Side-chain replacements in a nanobody against an ArsR family transcriptional regulator

The site on this ArsR family transcriptional regulator posed a mixed chemical problem. It combined the hydrogen-bonding groups of a strand backbone, nonpolar side chains from helices and loops, and a scattering of charges, all of which a nanobody had to accommodate at once. All structures and binding outcomes described here were computed rather than measured.

Target sequence: METFPTPTGDEVLQMLAALGNPHRMRIVAALSEGRNYVSRLAREIGMSRPLLHMHLQRLEAAGLVTGTLELSEGGKAMKYFEVTPFVLHLTPETVADAARTLTDQDESKNETASTTKGAK

Starting nanobody: QVQLQESGGGLVQTGGSLRLSCKASGRTSSILLMAWSRQAPGKQREFVASIVWIDGNTYYSGSVKGRFTVSRDNAKETVYLQMNDLKPEDSAVYYCAAADRSNALVFVRDLSYWGRGTQVTVSS

This is the structural model for those sequences.
């Protein structure tokens, strides 16, 4: 029986950062109605294609959307995006639990925090 | 710890219907959501449907939307999958799965608790 690990606090934080932008929220909303290719999506939401591409990369890095290449009837390669289904369940308790698995860039070099922890 | 047991699979003709059940036991008060996934021989497991325990919100894969309905009976701690208008491509082992309410983020395709599965075979 296969199991998958629970997303870490870092993954929760990455997801929240990716959604914390009005353009990206609108992109997710548009894609929730059906998968779409970049040029049509850009027209539908009123965004330039380069800007949309940058936002899609941010969303994809956070796991919110998935892109695939497909050939059109004319043989042209088109990149389609679709929402990756997710649920956020945010309470003080779930945030606290996620925080236990955060990695801090300062942890590898943080002598002050280590000294404070060891001063019991 | 949550344990999940599926039932209700079987052989059915194209266009027919089946209802799958998934009984949860153990620490069932900790369930955030339950989901159905399926796997055909030689293929990757795919998400089918999910239901969030606390608000009843449902989500369906595109391949089953409009034909399948997921529901929950809180008193029996059971989730159902009503499958209508079945097609040969729906043939698979169907798995029930669950996520814990302590999780802040859940990808519904990648859950922590899984049942043993029940076979559904749709003949053409």
């Amino acid at each position: 029986m296969e199991t998958f690990p629970t997303p870490t606090g870092d993954e929760v934080l990455q997801m929240l950062a990716a959604l914390g932008n009005p353009h990206r929220m609108r992109i997710v909303a548009a894609l929730s109605e059906g998968r779409n290719y970049v040029s049509r999506l850009a027209r539908e939401i009123g965004m330039s294609r380069p800007l949309l591409h940058m936002h899609l990369q941010r969303l994809e890095a956070a796991g919110l959307v998935t892109g695939t290449l497909e050939l059109s009837e004319g043989g042209k390669a088109m990149k389609y995006f679709e929402v990756t289904p997710f649920v956020l369940h945010l309470t003080p308790e779930t945030v606290a639990d996620a925080a236990r698995t955060l990695t801090d860039q300062d942890e590898s070099k943080n002598e002050t925090a280590s000294t404070t922890k060891g001063a019991k | 710890q949550v344990q999940l047991q599926e039932s209700g699979g079987g052989l059915v003709q194209t266009g027919g219907s089946l209802r799958l059940s998934c009984k949860a036991s153990g620490r069932t008060s900790s369930i955030l959501l339950m989901a159905w996934s399926r796997q055909a021989p030689g293929k990757q497991r795919e998400f089918v449907a999910s239901i969030v325990w606390i608000d009843g919100n449902t989500y369906y894969s595109g391949s089953v939307k409009g034909r399948f309905t997921v529901s929950r009976d809180n008193a029996k701690e059971t989730v159902y999958l009503q499958m209508n208008d079945l097609k040969p491509e729906d043939s698979a082992v169907y798995y029930c799965a669950a996520a814990d309410r302590s999780n802040a983020l859940v990808f519904v395709r990648d859950l922590s608790y899984w049942g043993r599965g029940t076979q559904v075979t749709v003949s053409s």

Numbering runs sequentially along each chain and follows no antibody scheme. In the starting model, the binder's CDR3 lay along the target's P85 to H89 stretch, with CDR1 alongside. Each variant was made from, and compared with, the parent sequence, meaning the best design up to that point.

The V108L variant was a keeper, predicted to bind the target better. In CDR3, valine had touched only target P85. Leucine also reached F86 and V87 and formed a backbone hydrogen bond with P85, suggesting that its longer side chain helped seat the loop against the strand. V108L entered the parent sequence.

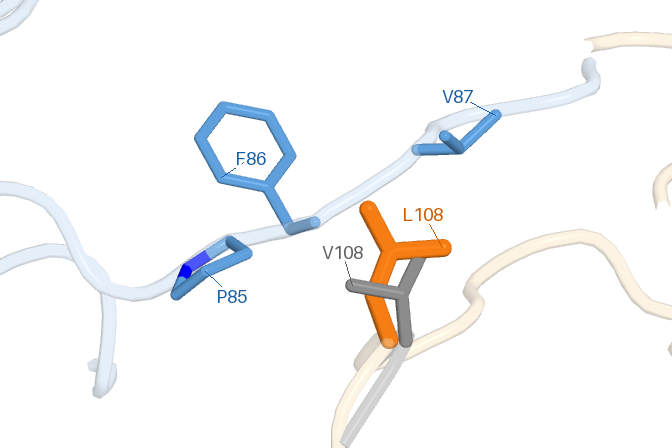
V108L beside target P85, F86 and V87, with the old side chain in gray, the new one in orange and target residues in blue. Each close-up shows one of several predicted models, with close polar atoms joined by dashes; some don't hold up in repeat predictions, and the text doesn't count them.

The complex bearing V106I was likely no different in strength from that of the parent sequence. This CDR3 position kept its backbone hydrogen bond with target V87, and isoleucine added nonpolar contact with the same residue. The extra methylene apparently mattered little, and valine stayed.

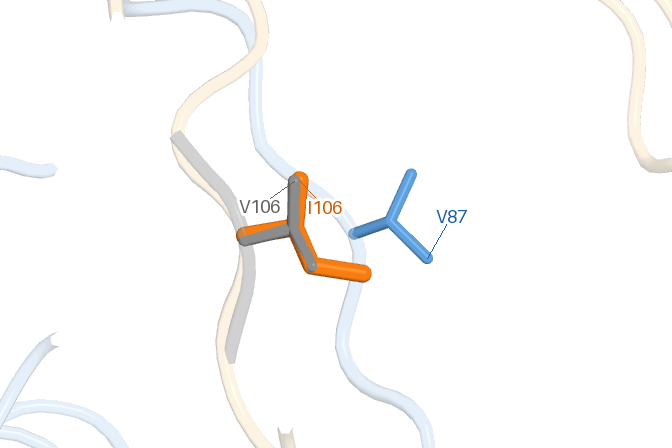
V106I with target V87.

S102R/D110N in the binder's CDR3 strengthened predicted binding. Arginine, like serine before it, only grazed target T94 and D97, while asparagine lost the steady contact that aspartate had made with F4. These contacts did not explain the gain. The more positive charge may have suited nearby acidic target residues, but neither replacement could be credited alone. Both were carried forward.

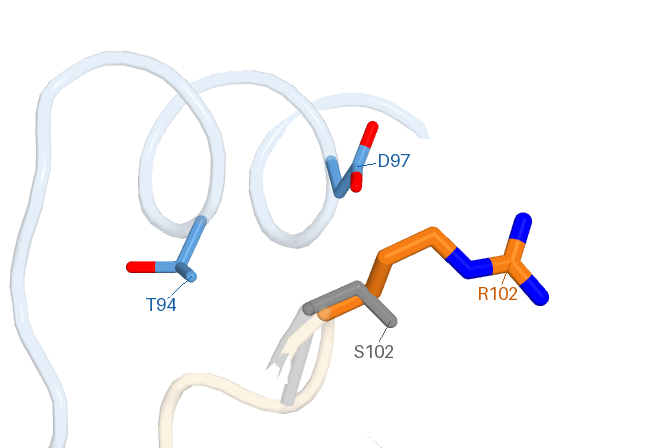
S102R near target T94 and D97.

Predicted affinity was compromised by L108I. Isoleucine kept the backbone bond to target P85 and the contacts with P85, F86 and V87, although binder framework residue Y95 lost touch with target M1. Since valine had also fared worse than leucine, branching next to the backbone may have been a poor fit here.

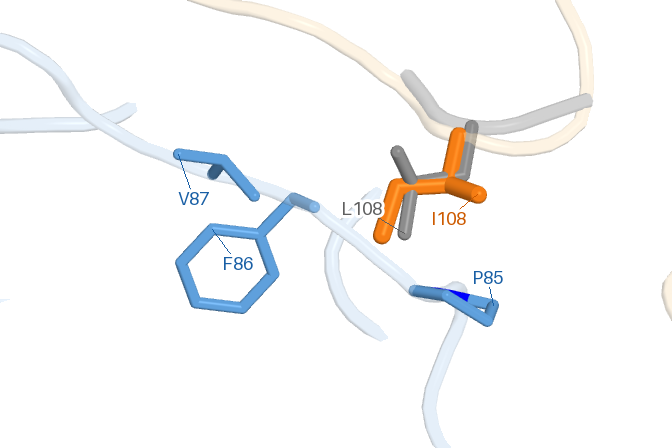
L108I against target P85, F86 and V87.

L32I likely made the nanobody a much looser binder than the parent sequence. Both isomers rested against target H89 from CDR1, but in the variant, binder R109 no longer met target P85. A shape change at position 32 may have shifted the neighboring CDR3, though the local contact did not account for so large a loss.

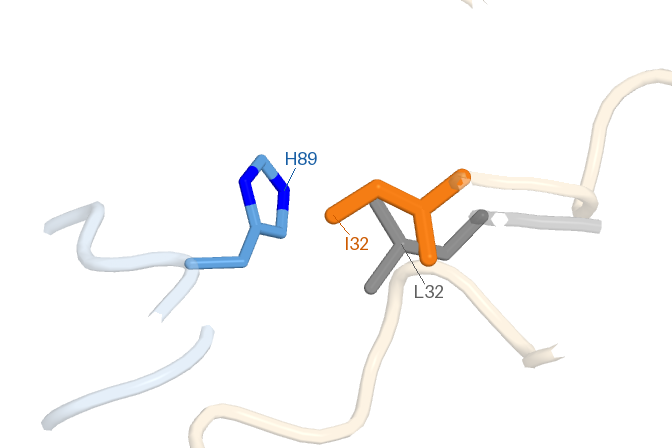
L32I next to target H89.

Computed affinity following L32Q/A104Y decreased sharply, and the binder could not be placed reliably on the target. In the parent sequence, L32 had leaned on target H89, while A104 in CDR3 had nestled against V12 and T94 and bonded to the H89 backbone. Polarity at the first position or bulk at the second could have been responsible.

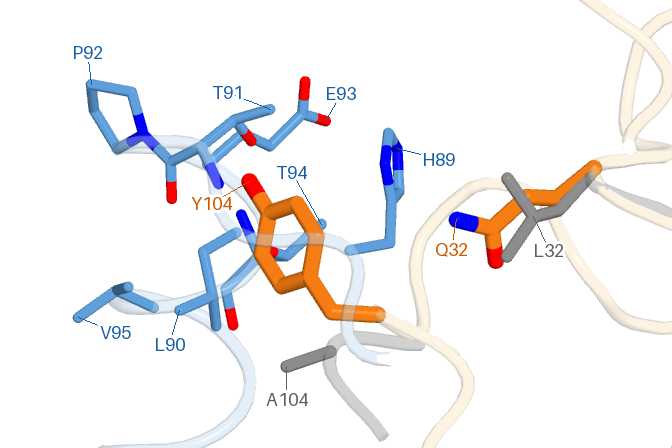
L32Q/A104Y laid onto the earlier design's pose, with target residues H89 through V95.

The N103Q variant brought neither gain nor loss in predicted binding. Both amides lay against target T6, so this CDR3 position seemed to tolerate the extra length. Binder framework residue F47 lost contact with target P85 at no evident cost. Asparagine was retained.

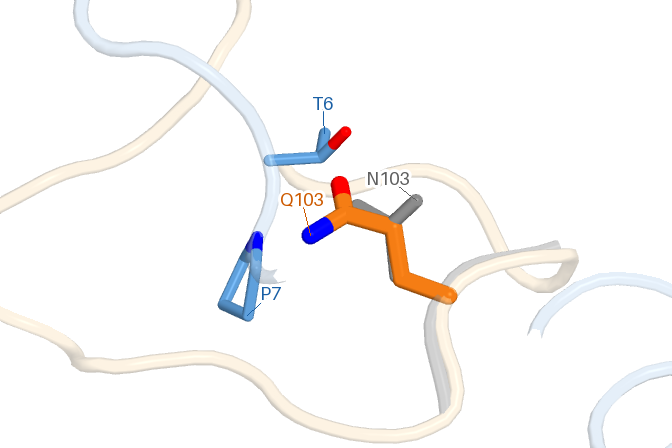
N103Q near target T6 and P7.

The complex bearing L105V was likely far looser than that of the parent sequence. From the middle of CDR3, leucine had filled a nonpolar patch formed by target P7, V12, M15 and L88. Valine no longer reached P7 and probably left the patch underfilled. Elsewhere, binder W114 gained contact with target F4, and binder Y95 lost M1.

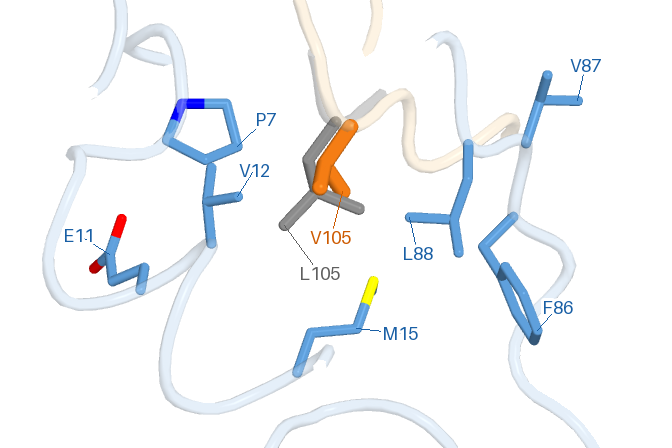
L105V among target P7, E11, V12, M15, F86, V87 and L88.

L108E in the binder greatly weakened modelled binding. Glutamate merely brushed target P85, giving up leucine's backbone bond and its contacts with F86 and V87. Binder Y95, F107 and R109 also parted from target M1, P7 and P85, respectively. A carboxylate is costly to strip of water, which probably made it unsuitable for this nonpolar surface.

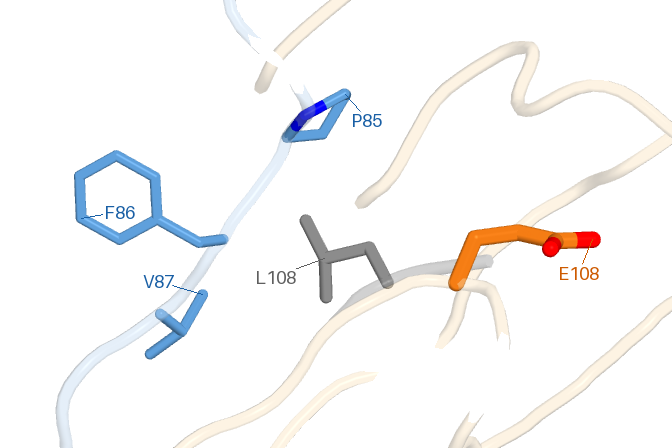
L108E beside target P85, F86 and V87.

Predicted affinity was severely compromised by A104S/L108W, which yielded no trustworthy model of the complex. The replacements put a hydroxyl where alanine had met target V12 and T94, and a large ring where leucine had fitted against P85, F86 and V87. Both positions had supplied backbone hydrogen bonds, and disturbing either might have unseated the loop.

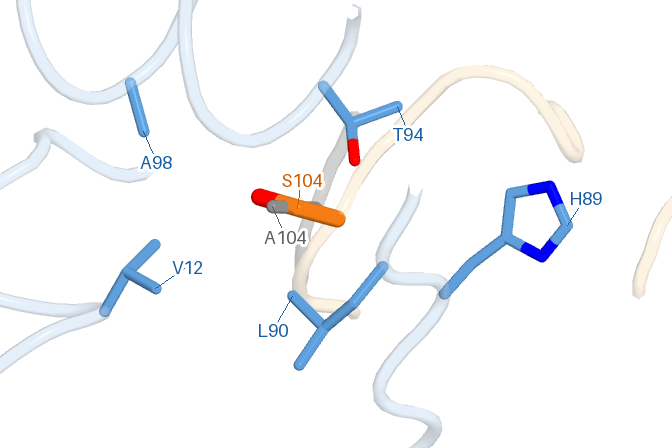
A104S with target V12, H89, L90, T94 and A98.

Y59M/L105W likely made the nanobody a looser binder. In CDR2, tyrosine had rested on target P85, whereas methionine only skimmed F86. Tryptophan at 105 kept target M15 and L88 and reached L16, L19, L64 and F86, but gave up P7 and V12. Binder F107 picked up target L64, while binder A104 lost V12. The large ring may have displaced the loop, although its effect could not be separated from the loss of the tyrosine.

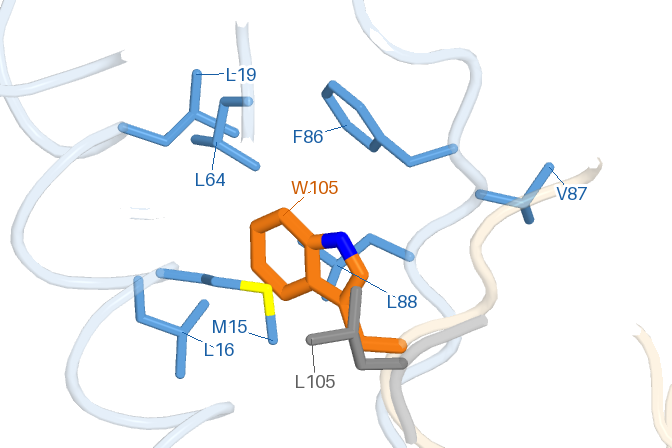
L105W among target M15, L16, L19, L64, F86, V87 and L88.

Expected affinity following L32H fell steeply relative to the parent sequence. Histidine stayed against target H89 and even added a hydrogen bond to it, but binder Y95 and R109 lost their contacts with target M1 and P85. Taken with L32I, this suggested that leucine's particular shape mattered more than a polar partner for H89.

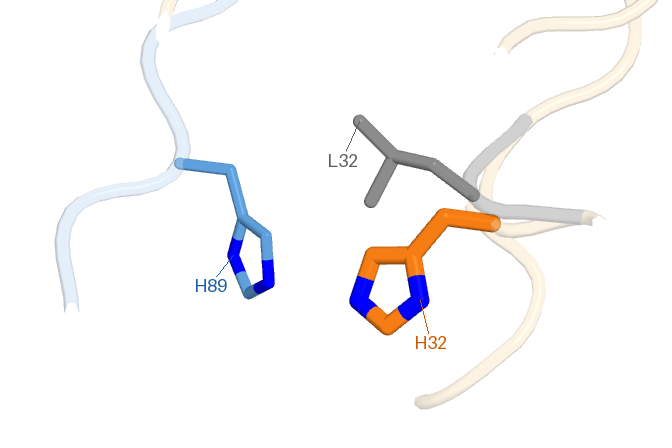
L32H next to target H89.

The L33Y/S112G variant was dropped, with far worse predicted binding and no dependable placement on the target. L33 in CDR1 had contacted target V87, while S112 in CDR3 had only fleetingly met T3 and T6. Tyrosine may have crowded the strand, or glycine may have made the loop too flexible, and the paired change left the cause open.

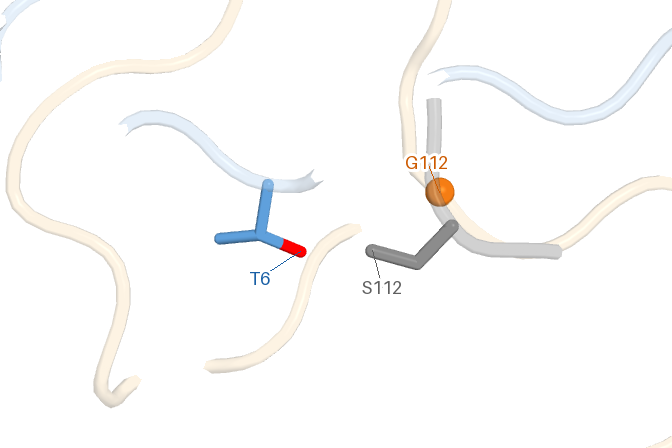
S112G near target T6.

The complex bearing F107W was likely tighter than that of the parent sequence. In CDR3, phenylalanine had touched target P7, M15 and F86. Tryptophan let go of P7, kept M15 and F86, and extended to G63, L64 and T84. Its broader ring appeared to cover more of the surface between helix and strand, and F107W joined the parent sequence.

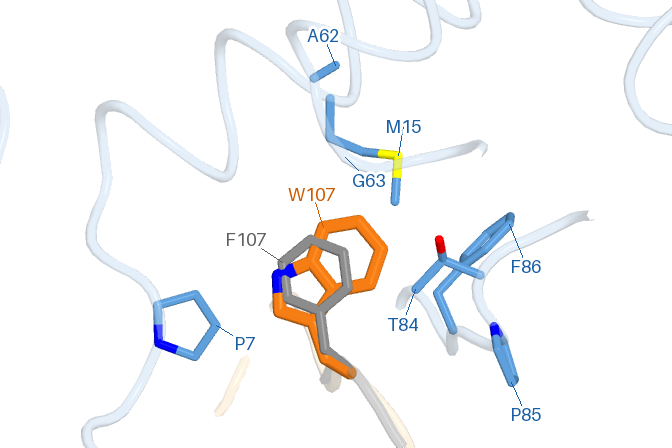
F107W among target P7, M15, A62, G63, T84, P85 and F86.

A104Q/L108M in the binder weakened predicted binding drastically, leaving no credible bound arrangement. Glutamine brought length and polarity to alanine's place by target V12 and T94, and methionine put a more flexible chain in leucine's place along P85 to V87. Every variant that altered A104 had lost a reliable placement, hinting at a tight space, but each had also carried a second replacement.

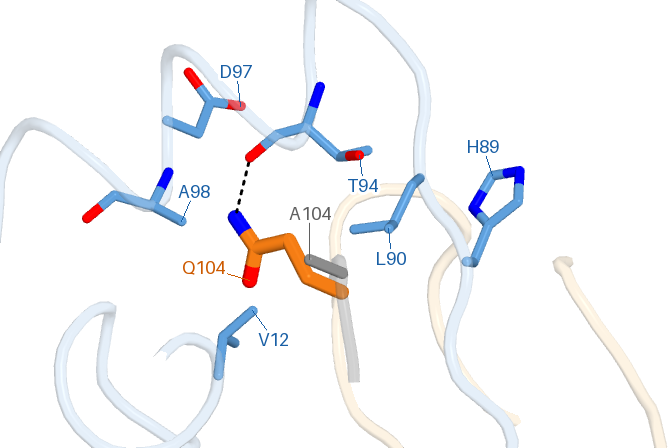
A104Q with target V12, H89, L90, T94, D97 and A98.

Predicted affinity was essentially unaltered by V106I, now made in the parent sequence containing W107. Isoleucine again kept the backbone bond to target V87 and added side-chain contact with it, while binder W114 gained a contact with target T3. The position still seemed indifferent to the extra bulk, and valine remained.

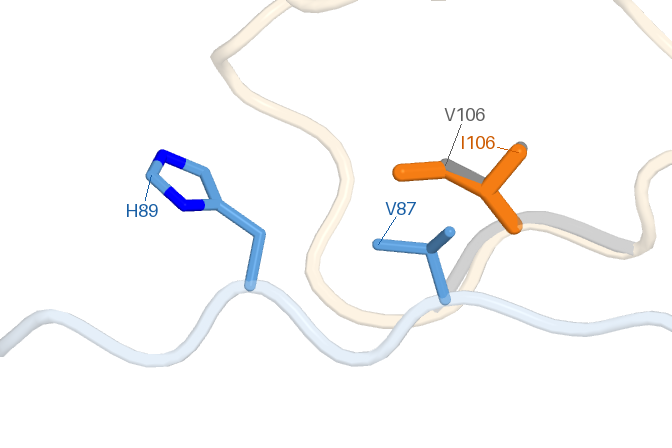
V106I near target V87 and H89.

The best design overall carried S102R/F107W/V108L/D110N and was predicted to bind far better than the starting nanobody.

Final nanobody: QVQLQESGGGLVQTGGSLRLSCKASGRTSSILLMAWSRQAPGKQREFVASIVWIDGNTYYSGSVKGRFTVSRDNAKETVYLQMNDLKPEDSAVYYCAAADRRNALVWLRNLSYWGRGTQVTVSS

Its interface was modelled with confidence. Binder R102 now formed a salt bridge with target D97, though it also lay close to the like charge of R100. At the target's N terminus, binder R45 paired with E2, N110 touched F4, L111 bonded to the F4 backbone, and W114 contacted both E2 and F4.

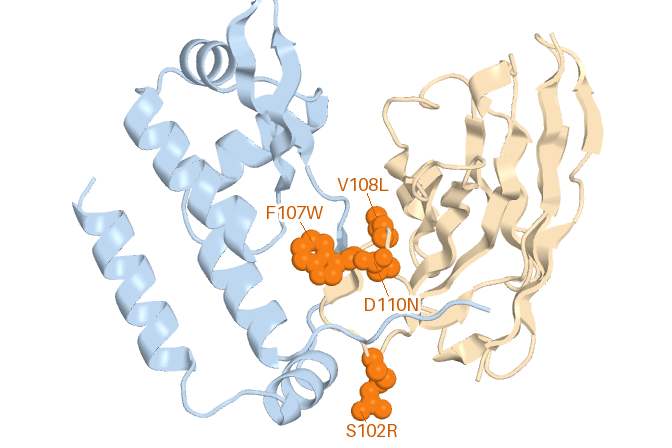
The whole final complex, with the target in pale blue, the binder in pale orange and side chains that differ from the start as orange spheres.

Overall, the predictions favored a CDR3 running along the target's strand, with backbone hydrogen bonds from binder positions 104, 106 and 108 to target H89, V87 and P85. They favored leucine at 105 for the patch around target V12, M15 and L88, tryptophan at 107 reaching toward L64, leucine at 108 over P85 to V87, and leucine at 32 against H89. Keeping A104, L33 and Y59 and adopting R102 with N110 were also favored, though only on evidence from paired replacements. Positions 103 and 106 tolerated slightly larger side chains without benefit. The changes to avoid were a carboxylate or branching next to the backbone at 108, shortening to valine at 105, and isoleucine or histidine at 32.